The target is a heme/copper-type cytochrome/quinol oxidase subunit 2 from Gammaproteobacteria, possibly one domain of the full protein. Enzymes of this family are respiratory oxidases that pass electrons to oxygen.

Target sequence: MPTFAIDIRDHLFYPSELVIPADTKVKIIVSNLDPTPEEFESYELNREKVIMGGASATIFLGPLEPGVYPFFGEFNPKTAQGTVRVEP

The site lies mostly on strands, with loops at one edge. It mixes greasy surface (P37, V50, M52, A55, A57, I59, F60, F75) with acids (E39, E41, E48, E74) and two basic residues, R47 and K49. Exposed strand backbone, notably at S56, T58 and F60, offers hydrogen-bonding groups.

The binder is an antibody Fv, numbered sequentially along each chain as shown.

Starting design, VH then VL: VH: QVQLVQSGAEVKKPGASVKVSCRASGYIYDDSLFSWVRQAPGQGLEWMGWIQFGPVGKDYSQKLQGRVTMTTDTSTNTVYMELRTLQSDDTAVYYCARYDDDGNIPRKKDGMLVWGQGTTVTVSS VL: DVVMTQSPLSLPVTLGQPASISCRSSQSYPPRPLLRMLNWFQQGPGQSPRRLIYKGTNRASGVPDRFSGSGSGTDFTLKISRVEAEDVGVYYCMQGYLNPFTFGGGTKVEIK

Modelled complex:
């Protein structure tokens, strides 16, 4: 299973755009390096997970059709924004 | 259904240590988060820290830093809390609690914490 | 430390009447991150605590709809629209935002 990483730091996602293959189940490890909580939230991906400061979360995605799937952090919505881009 | 069963009551002398276990039954997903909370007799609740199941994060209350260690044993689905250098004001009921928030099961977002039955620790000379 | 101050400390209520419990934090964290980590618990006599409300306004699974949470800034409220006998116990708010996470001092609800 392909594995990807996203870090949360200074209320931002790194990378802010994650590229994954279509029609493939993938594993994303989201690590919150900030001392305060954040969230990986996406209506389009149907995921919502609060991640405590200093904690990590495993998010499974897919199989997904090609497209761009936005996500955000509800604690800092103006800065904690990103996308998952699914390529054929 | 997840249940948390804690180890039995303990009587300790000042300066000793105590290690309380919390065994989970049922499904435990990676990065499951367990909290420890204590309650002195006739008093309110005090957060002690949290630990994620497996080789992931933990955080201890700054009020207890240096005296508390939390560990997990994945082979037995058990979380441990060890409190060192006990004093009489550490006399309390100690609870473990597990968040039932697997972010990969979207309709399983129920907000419920599952609590252990509590472990009474008495510190007296 | 974020201090959580509850009022009242004791709340005698008549069955079927509304009840309201206030919780105030010593600090504010715009744009309302404290509310998003605000919890309400109930502890019956001799029992482990039970979470009622998480993220300030969301009822936990199995919690009756007579319970509601609200708040903004530093002021948070738990309401019970019609108190039932099973609602007796001590109610605690808790902020889970900054270490150390802190509980309010408790509000004892009892039937008069």
């Amino acid at each position: 299973m392909p594995t990807f990483a996203i870090d949360i730091r200074d209320h931002l996602f790194y990378p802010s755009e994650l590229v994954i293959p279509a029609d493939t189940k993938v594993k994303i490890i989201v690590s919150n390096l900030d001392p305060t909580p954040e969230e990986f939230e996406s209506y389009e991906l149907n995921r919502e997970k609060v991640i405590m400061g200093g904690a990590s979360a495993t998010i499974f995605l897919g199989p997904l059709e090609p497209g761009v799937y936005p996500f955000f952090g509800e604690f800092n919505p103006k800065t904690a924004q990103g996308t998952v881009r699914v390529e054929p | 259904q997840v249940q948390l069963v804690q180890s039995g009551a303990e009587v300790k002398k000042p300066g000793a240590s105590v290690k309380v276990s919390c065994r989970a039954s049922g499904y435990i997903y990676d990065d499951s988060l367990f909290s420890w909370v204590r309650q002195a007799p006739g008093q309110g609740l005090e957060w002690m820290g949290w630990i994620q199941f497996g080789p992931v994060g933990k955080d201890y209350s700054q009020k207890l830093q240096g005296r508390v260690t939390m560990t997990t044993d994945t082979s037995t689905n058990t979380v441990y809390m060890e409190l060192r250098t006990l004093q009489s004001d550490d006399t309390a009921v100690y609870y473990c609690a597990r968040y039932d928030d697997d972010g990969n099961i979207p309709r399983k977002k129920d907000g419920m914490l599952v609590w252990g039955q509590g472990t009474t620790v008495t510190v007296s000379s | 430390d974020v201090v959580m101050t509850q009022s009242p400390l004791s709340l005698p209520v008549t069955l079927g009447q509304p009840a309201s419990i206030s919780c105030r934090s010593s600090q504010s964290y715009p744009p309302r991150p404290l509310l998003r980590m605000l919890n309400w618990f109930q502890q019956g006599p001799g029992q482990s605590p039970r979470r009622l409300i998480y993220k300030g306004t969301n009822r936990a699974s199995g919690v009756p709809d007579r319970f509601s949470g609200s708040g903004s800034g530093t002021d948070f409220t738990l309401k019970i629209s019609r108190v039932e006998a099973e609602d007796v116990g001590v109610y605690y708010c808790m902020q889970g935002y900054l270490n150390p996470f802190t509980f309010g001092g408790g509000t004892k609800v009892e039937i008069k």

In the starting model, VH covered the strands from K49 to F60, while VL held the P37, M52 and F75 side and its acids. Structures and binding effects alike are a prediction model's reasonable guesses, and nothing here was measured. Each variant below is compared with the template, the best design up to that point.

**Trial 1: CDR-H2, CDR-H3 and CDR-L1**

This variant combined VH Q52->H, VH D101->Y and VL M37->F. It came out far behind in the prediction, and the template stayed. In the template, Q52 touched the target's A55 and hydrogen-bonded to the backbone of S56, the backbone of D101 bonded to K49, and M37 lay among P37, V50, M52 and F75. The variant could not be placed reliably, so its new contacts can't explain the fall.

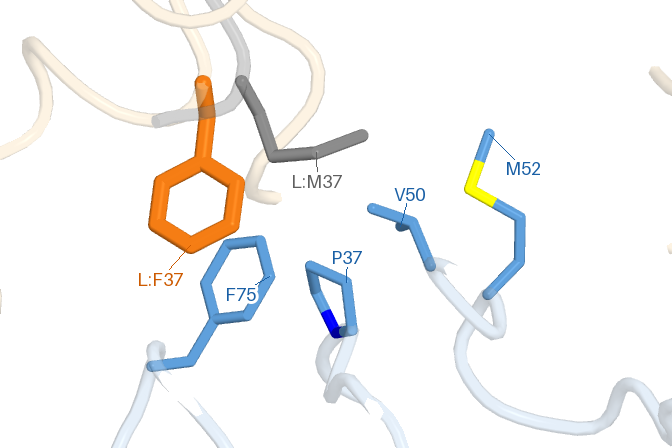
VL M37->F beside the target's P37, V50, M52 and F75, with the old side chain gray, the new one orange, target residues blue, and the variant laid onto the earlier pose. These views use one predicted model apiece and draw its polar contacts as dashes; only those that persist from model to model count as bonds in the text.

**Trial 2: CDR-H1, CDR-H2 and CDR-H3**

The swaps were VH D31->L, Q52->K and Y99->R. Predicted affinity fell steeply, leaving the template unchanged. D31 had touched A57 and hydrogen-bonded to the backbone of T58; L31 kept only a nonpolar contact with T58. K52 held the bond to S56 but lost A55. Y99's slight contact with M52 vanished. Leucine's inability to replace the aspartate's hydrogen bond probably contributed, though three swaps arrived together.

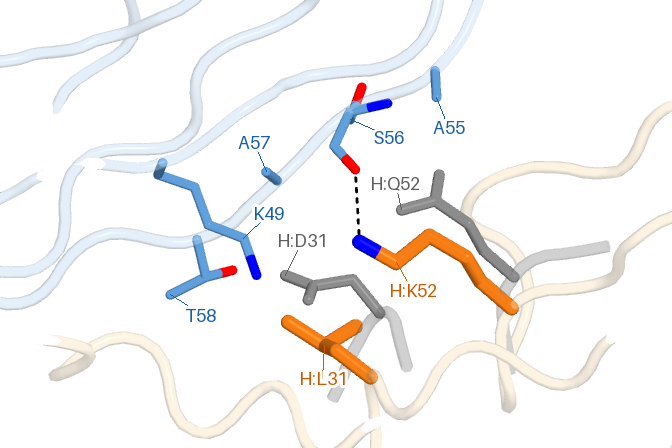
VH D31->L and Q52->K near the target's K49, A55, S56, A57 and T58.

**Trial 3: CDR-H3 and CDR-L1**

Here VH D101->Y was paired with VL L34->F. The variant was predicted to bind much worse, so the template held. At position 34 neither side chain had a steady contact with the target. Y101 lay against K49 and V50, but the backbone bond to K49 was gone, and VH N104 lost its bond to T58. The likeliest cost was removing a negative charge from beside the positively charged K49.

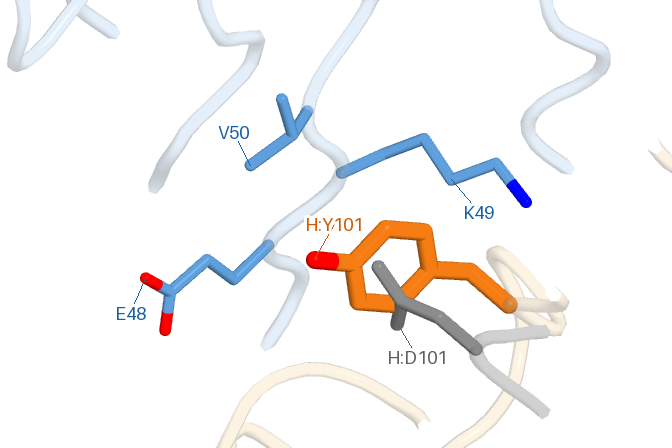
VH D101->Y near the target's E48, K49 and V50.

**Trial 4: CDR-H1, CDR-H2 and CDR-H3**

This variant carried VH D31->S, Q52->M and P106->R. It finished far behind in the prediction, and none of the swaps was kept. R106 gained a salt bridge with E41 and broad contact from Y43 to E48, where P106 had touched only N46. Elsewhere, S31 lost the side-chain bond to T58, and M52 kept A55 but lost the bond to S56. Perhaps the new charge pair did not repay those lost polar contacts.

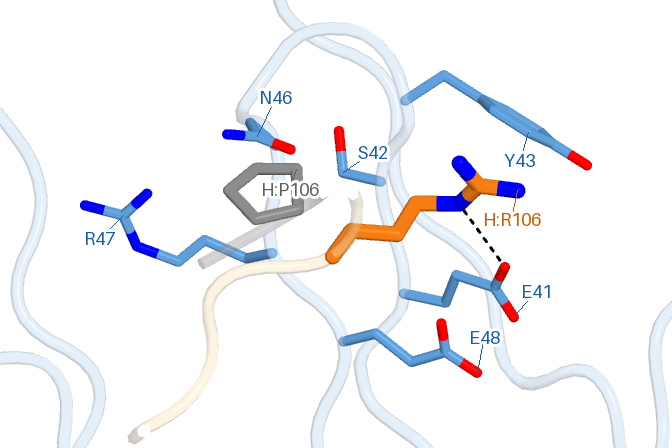
VH P106->R by the target's E41, S42, Y43, N46, R47 and E48, with the old binder laid onto the new pose.

**Trial 5: CDR-L1 and CDR-L3**

All three swaps were in VL: R36->P, G96->R and Y97->D. Predicted affinity dropped by a wide margin; the template carried on. R36 had paired with E74 and rested on F75, whereas P36 had no steady contact. R96 reached M52, but D97 kept only a loose hold on T36 and P37, which Y97 had covered well. A small charged side chain is probably a poor stand-in for an aromatic ring against proline.

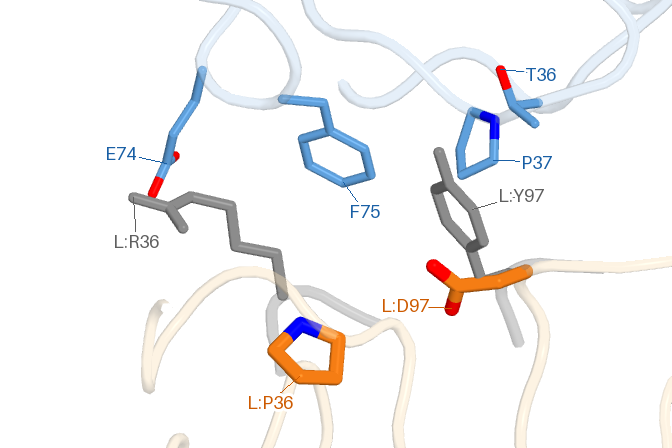
VL Y97->D and R36->P near the target's T36, P37, E74 and F75.

**Trial 6: CDR-H1, CDR-H3 and CDR-L3**

The swaps were VH D31->V, VH G103->S and VL Y97->P. The variant came out plainly behind in the prediction, and the template remained. P97 lost T36 but gained V50, M52 and F75 alongside P37, while the whole binder shifted. V31 touched S56 and A57 without the old bond to T58, and S103 made only slight contact with F60. The loss of D31's hydrogen bond may have mattered, but the shift blurs any single cause.

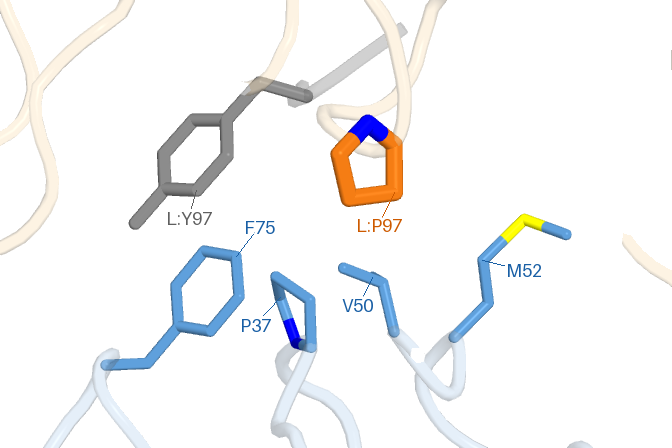
VL Y97->P by the target's P37, V50, M52 and F75, with the old binder laid onto the new pose.

**Trial 7: two positions in CDR-L1**

This variant joined VL P31->I to VL R36->D. It was predicted to bind worse, by a clear margin, and the template stood. P31 had only grazed F75, and I31 had no steady contact at all. D36 still touched F75 but lost both the salt bridge and the contact with E74. Placing an acid near the target's acidic E74 is the likely fault, since like charges repel.

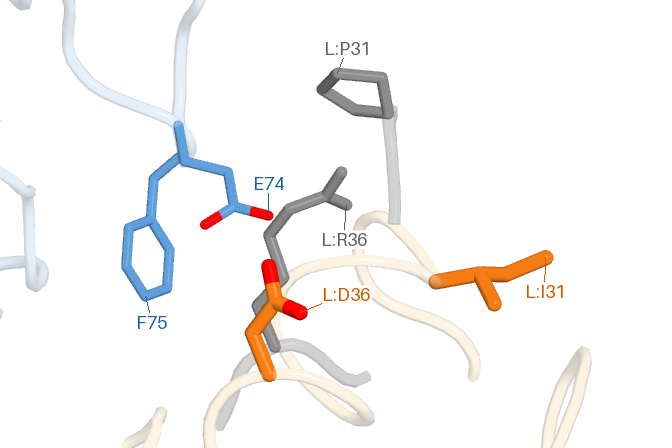
VL R36->D and P31->I near the target's E74 and F75.

**Trial 8: CDR-H3, CDR-L2 and CDR-L3**

Three swaps came together: VH Y99->R, VL K55->H and VL G96->V. Predicted affinity went down clearly, so the template was retained. K55 had formed salt bridges with E39, E48 and E74; H55 instead lay on V50. R99 sat close to K49, a like charge, and V96 made only light contact with M52. Losing the lysine's dependable positive charge amid three acids probably hurt, even though VH D101 gained a salt bridge with K49.

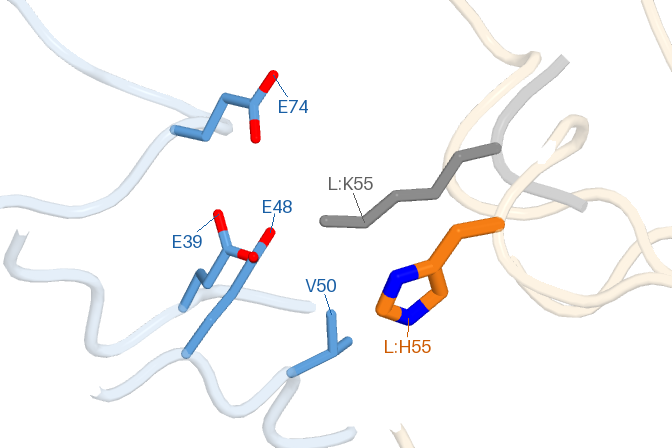
VL K55->H among the target's E39, E48, V50 and E74.

**Trial 9: CDR-H3 and CDR-L3**

The variant contained VH D101->Y, VH G103->T and VL Y97->D. It landed far behind in the prediction, and the template did not change. Y101 had no steady contact, so the backbone bond to K49 was gone. T103 made only slight contact with K49, and D97 lightly met P37 and F75 in place of Y97's firmer contact with T36 and P37. The lost aromatic surface at 97 offers a plausible reason, though not an isolated one.

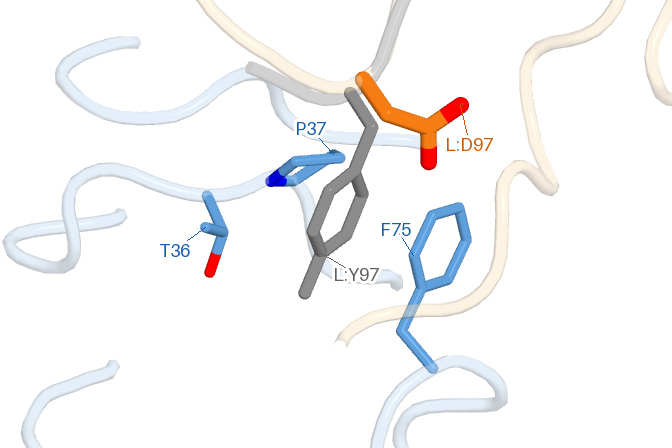
VL Y97->D near the target's T36, P37 and F75.

**Trial 10: CDR-H2 and CDR-L2**

VH Q52->L was combined with VL K55->Y. The predicted result was much weaker binding, and the template was kept. L52 still covered A55 but lost the bond to the backbone of S56. Y55 lay on V50 and gave up all three salt bridges. VL R36 picked up E39 and E48, which evidently did not make up the difference. A neutral ring among those acids probably suits the site less well than lysine.

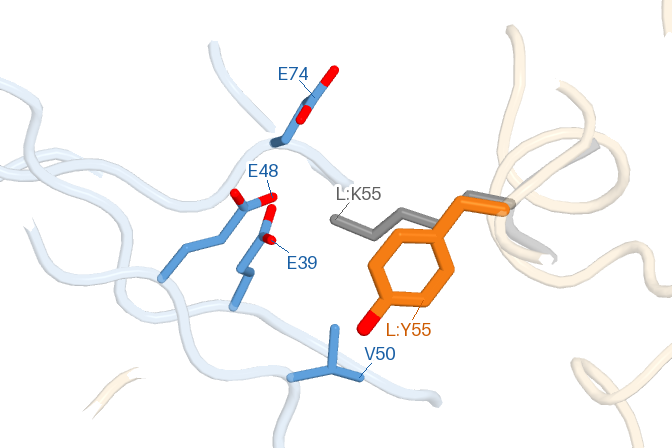
VL K55->Y among the target's E39, E48, V50 and E74.

**Trial 11: CDR-H1 and CDR-H3**

The swaps, all in VH, were D31->E, Y99->N and D101->L. This variant came out behind in the prediction by a plain margin, and the template went forward unaltered. E31 kept the contact with A57 and the bond to the backbone of T58, and added more contact with T58. N99 had no steady contact, while L101 only brushed K49 and lost the backbone bond. Removing the acid near K49 is the likelier problem, as position 31 kept its interactions.

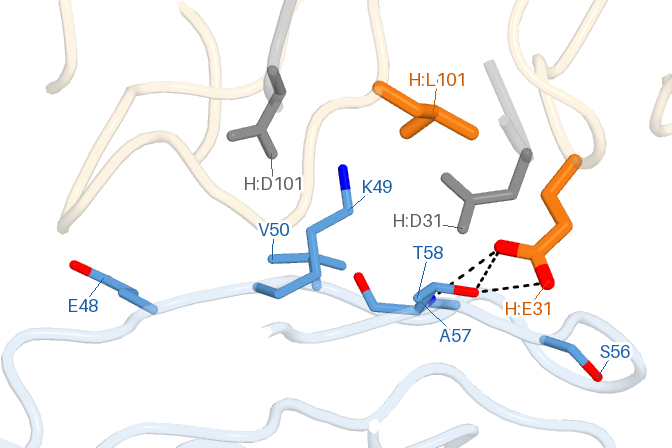
VH D31->E and D101->L near the target's E48, K49, V50, S56, A57 and T58.

**Trial 12: three positions in CDR-H3**

This variant held VH D101->Y, N104->F and P106->I. It was predicted to bind worse, and clearly so; the template stayed in place. N104 had hydrogen-bonded to the backbone of T58 and F60 while touching I59 and F60, but F104 lay on R47 instead. Y101 moved onto V50, and I106 lost N46. Phenylalanine's side chain cannot form asparagine's hydrogen bonds, which may explain part of the fall.

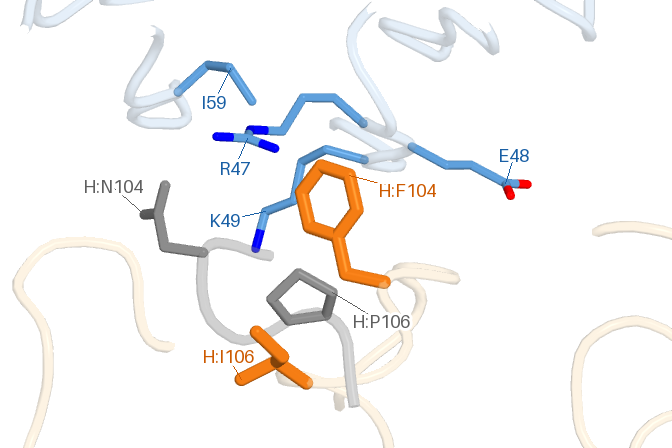
VH N104->F and P106->I by the target's R47, E48, K49 and I59, with the old binder laid onto the new pose.

**Trial 13: CDR-H1, CDR-H2 and CDR-L1**

VH D31->N, VH W50->D and VL R36->I were tried together. Predicted affinity fell heavily, and the template survived intact. W50 had covered M52 and A55, D31 had bonded to T58, and R36 had paired with E74. The model gave no dependable placement for this variant, so its contacts can't be compared. A small, charged aspartate would be expected to replace tryptophan poorly over that greasy patch.

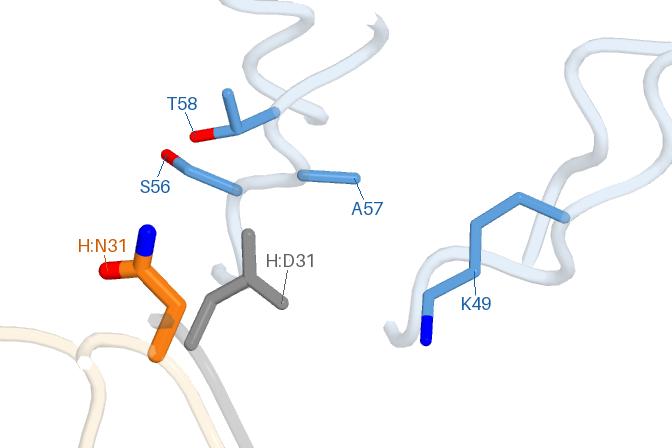
VH D31->N near the target's K49, S56, A57 and T58, with the variant laid onto the earlier pose.

**Trial 14: CDR-H1 and CDR-H3**

The VH swaps were D31->N, G103->R and N104->I. The variant ended far behind in the prediction, so the template was untouched. N31 hydrogen-bonded to S56 and T58, and R103 reached T58 and F60. I104, however, only grazed R47, giving up N104's bonds to the backbone of T58 and F60. Isoleucine has no polar side-chain group to restore them, a likely cost despite the new contacts.

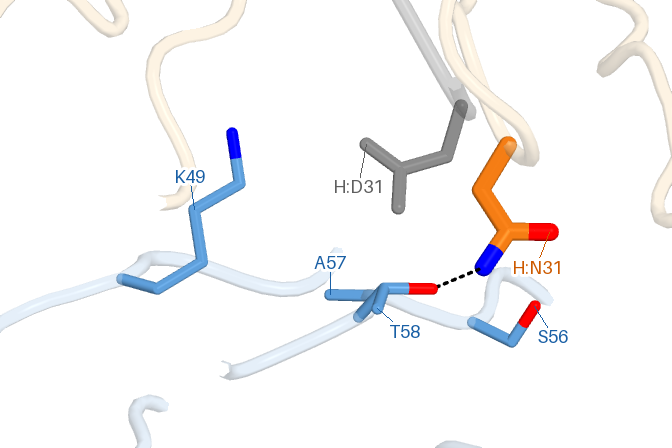
VH D31->N near the target's K49, S56, A57 and T58.

**Trial 15: CDR-H1 and CDR-L3**

This variant paired VH L33->N with VL Y97->P. It was predicted to bind far worse, and neither swap was retained. N33 still touched M52, as L33 had. P97 met P37, V50 and M52 but not T36, and the binder shifted. VH D101 and R107 gained salt bridges with K49 and E41, while N104 lost its bond to F60. Polar asparagine probably suits M52 less well than leucine, but the shift may matter just as much.

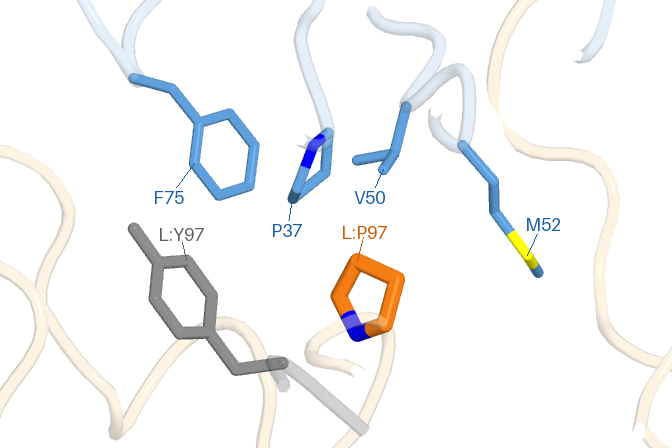
VL Y97->P by the target's P37, V50, M52 and F75, with the old binder laid onto the new pose.

**Trial 16: CDR-H1 and CDR-L3**

VH Y29->Q came with VL Y97->G. Predicted affinity again fell by a large amount, and the template persisted. Y29 had only a faint contact with K49, which Q29 lost. G97 stayed near P35, T36 and P37 but held them weakly, and VL M37 lost M52. Glycine has no side chain to cover the surface that tyrosine had filled, a probable source of the fall.

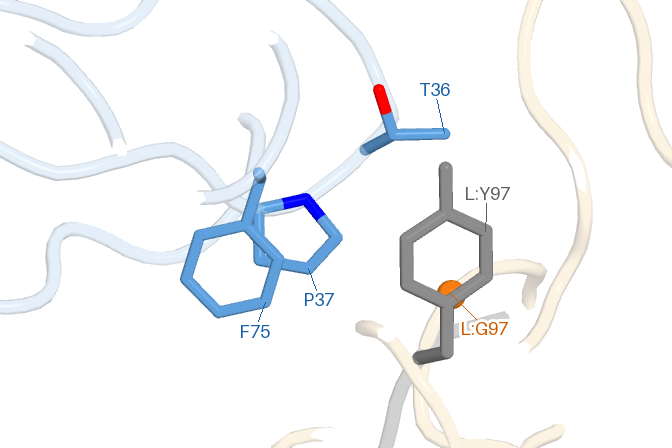
VL Y97->G near the target's T36, P37 and F75.

**Trial 17: CDR-H2 and CDR-H3**

The VH swaps were P55->F, P106->I and K109->P. The variant came out ahead in the prediction by a plain margin, and all three swaps entered the new template. P55 had no steady contact, whereas F55 covered I29 and S56. I106 kept N46, and P109 lost K109's contact with E48. VH R107 gained a salt bridge with E41, although N104 lost its bond to T58. The larger nonpolar surface of F55 probably helped, but its share can't be isolated.

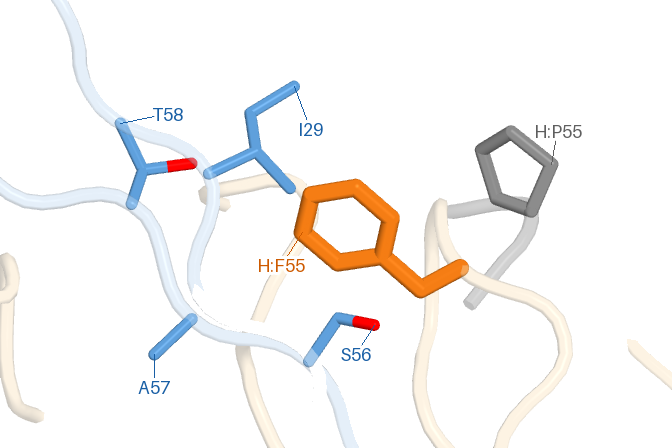
VH P55->F near the target's I29, S56, A57 and T58.

**Trial 18: CDR-H3 and CDR-L1**

VH I105->N was joined by VL R36->L. Predicted affinity rose clearly, so both swaps were carried into the template. I105 had only grazed N46 and R47. N105 touched K49 and I59, formed a backbone-to-backbone bond with E48, and used its side chain to bond to the backbone of T58. L36 kept E74 and F75 in contact without the salt bridge. The polar N105 probably suits the exposed strand better, though the two swaps were not separated.

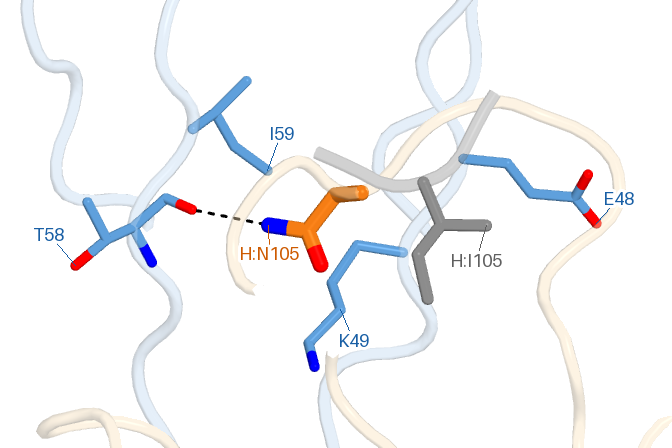
VH I105->N near the target's E48, K49, T58 and I59.

The last template is the best design overall, predicted to bind far better than the start, with a confidently modelled interface. It carries VH P55->F, I105->N, P106->I and K109->P, plus VL R36->L.

Final design, VH then VL: VH: QVQLVQSGAEVKKPGASVKVSCRASGYIYDDSLFSWVRQAPGQGLEWMGWIQFGFVGKDYSQKLQGRVTMTTDTSTNTVYMELRTLQSDDTAVYYCARYDDDGNNIRKPDGMLVWGQGTTVTVSS VL: DVVMTQSPLSLPVTLGQPASISCRSSQSYPPRPLLLMLNWFQQGPGQSPRRLIYKGTNRASGVPDRFSGSGSGTDFTLKISRVEAEDVGVYYCMQGYLNPFTFGGGTKVEIK

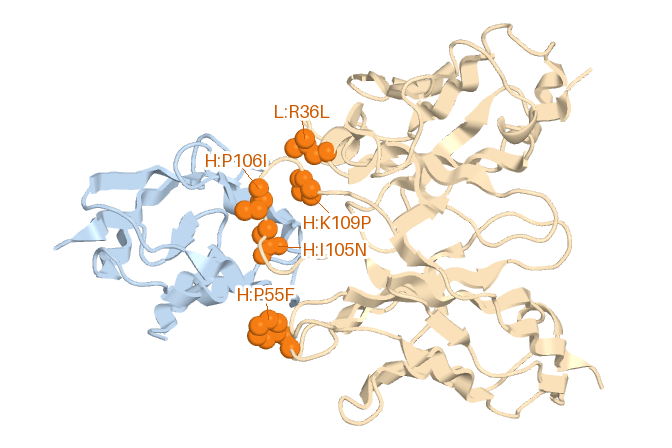
The whole final complex, with the target pale blue, the binder pale orange, and the side chains that differ from the start shown as orange spheres.

**What this target wants from a binder**

The predictions favor a VH that combines greasy cover with hydrogen bonds to the strands. W50 and L33 cover M52, and F55 adds nonpolar surface over I29 and A57. Q52 both touches A55 and bonds to S56; H, K, M and L all came out behind there, always alongside other swaps. An acid at 31 reaches T58. Every replacement of D31 fell behind, but even glutamate, which kept those contacts, was tested only in company.

In CDR-H3, the predictions favor an acid at 101, near K49, and asparagine at 105, bonding to the strand backbone. R107 pairs with E41 in the final model. P106->I appeared in both a losing and a winning variant, so it deserves no verdict alone.

On VL, they favor a broad aromatic at 97 against T36 and P37, since D, P and G all trailed, and lysine at 55 among E39, E48 and E74. M37 and F101 add cover at M52. Position 36 seems to need contact with E74 and F75 more than a charge: leucine was in a winning variant, while aspartate, proline and isoleucine were in losing ones.

The patterns to avoid are acids beside E74, loss of the acid near K49, and small or charged side chains where W50 or Y97 covers greasy surface. Extra contacts alone are a weak guide, as several variants gained salt bridges and still fell behind. Because every variant combined swaps, these remain leanings rather than rules.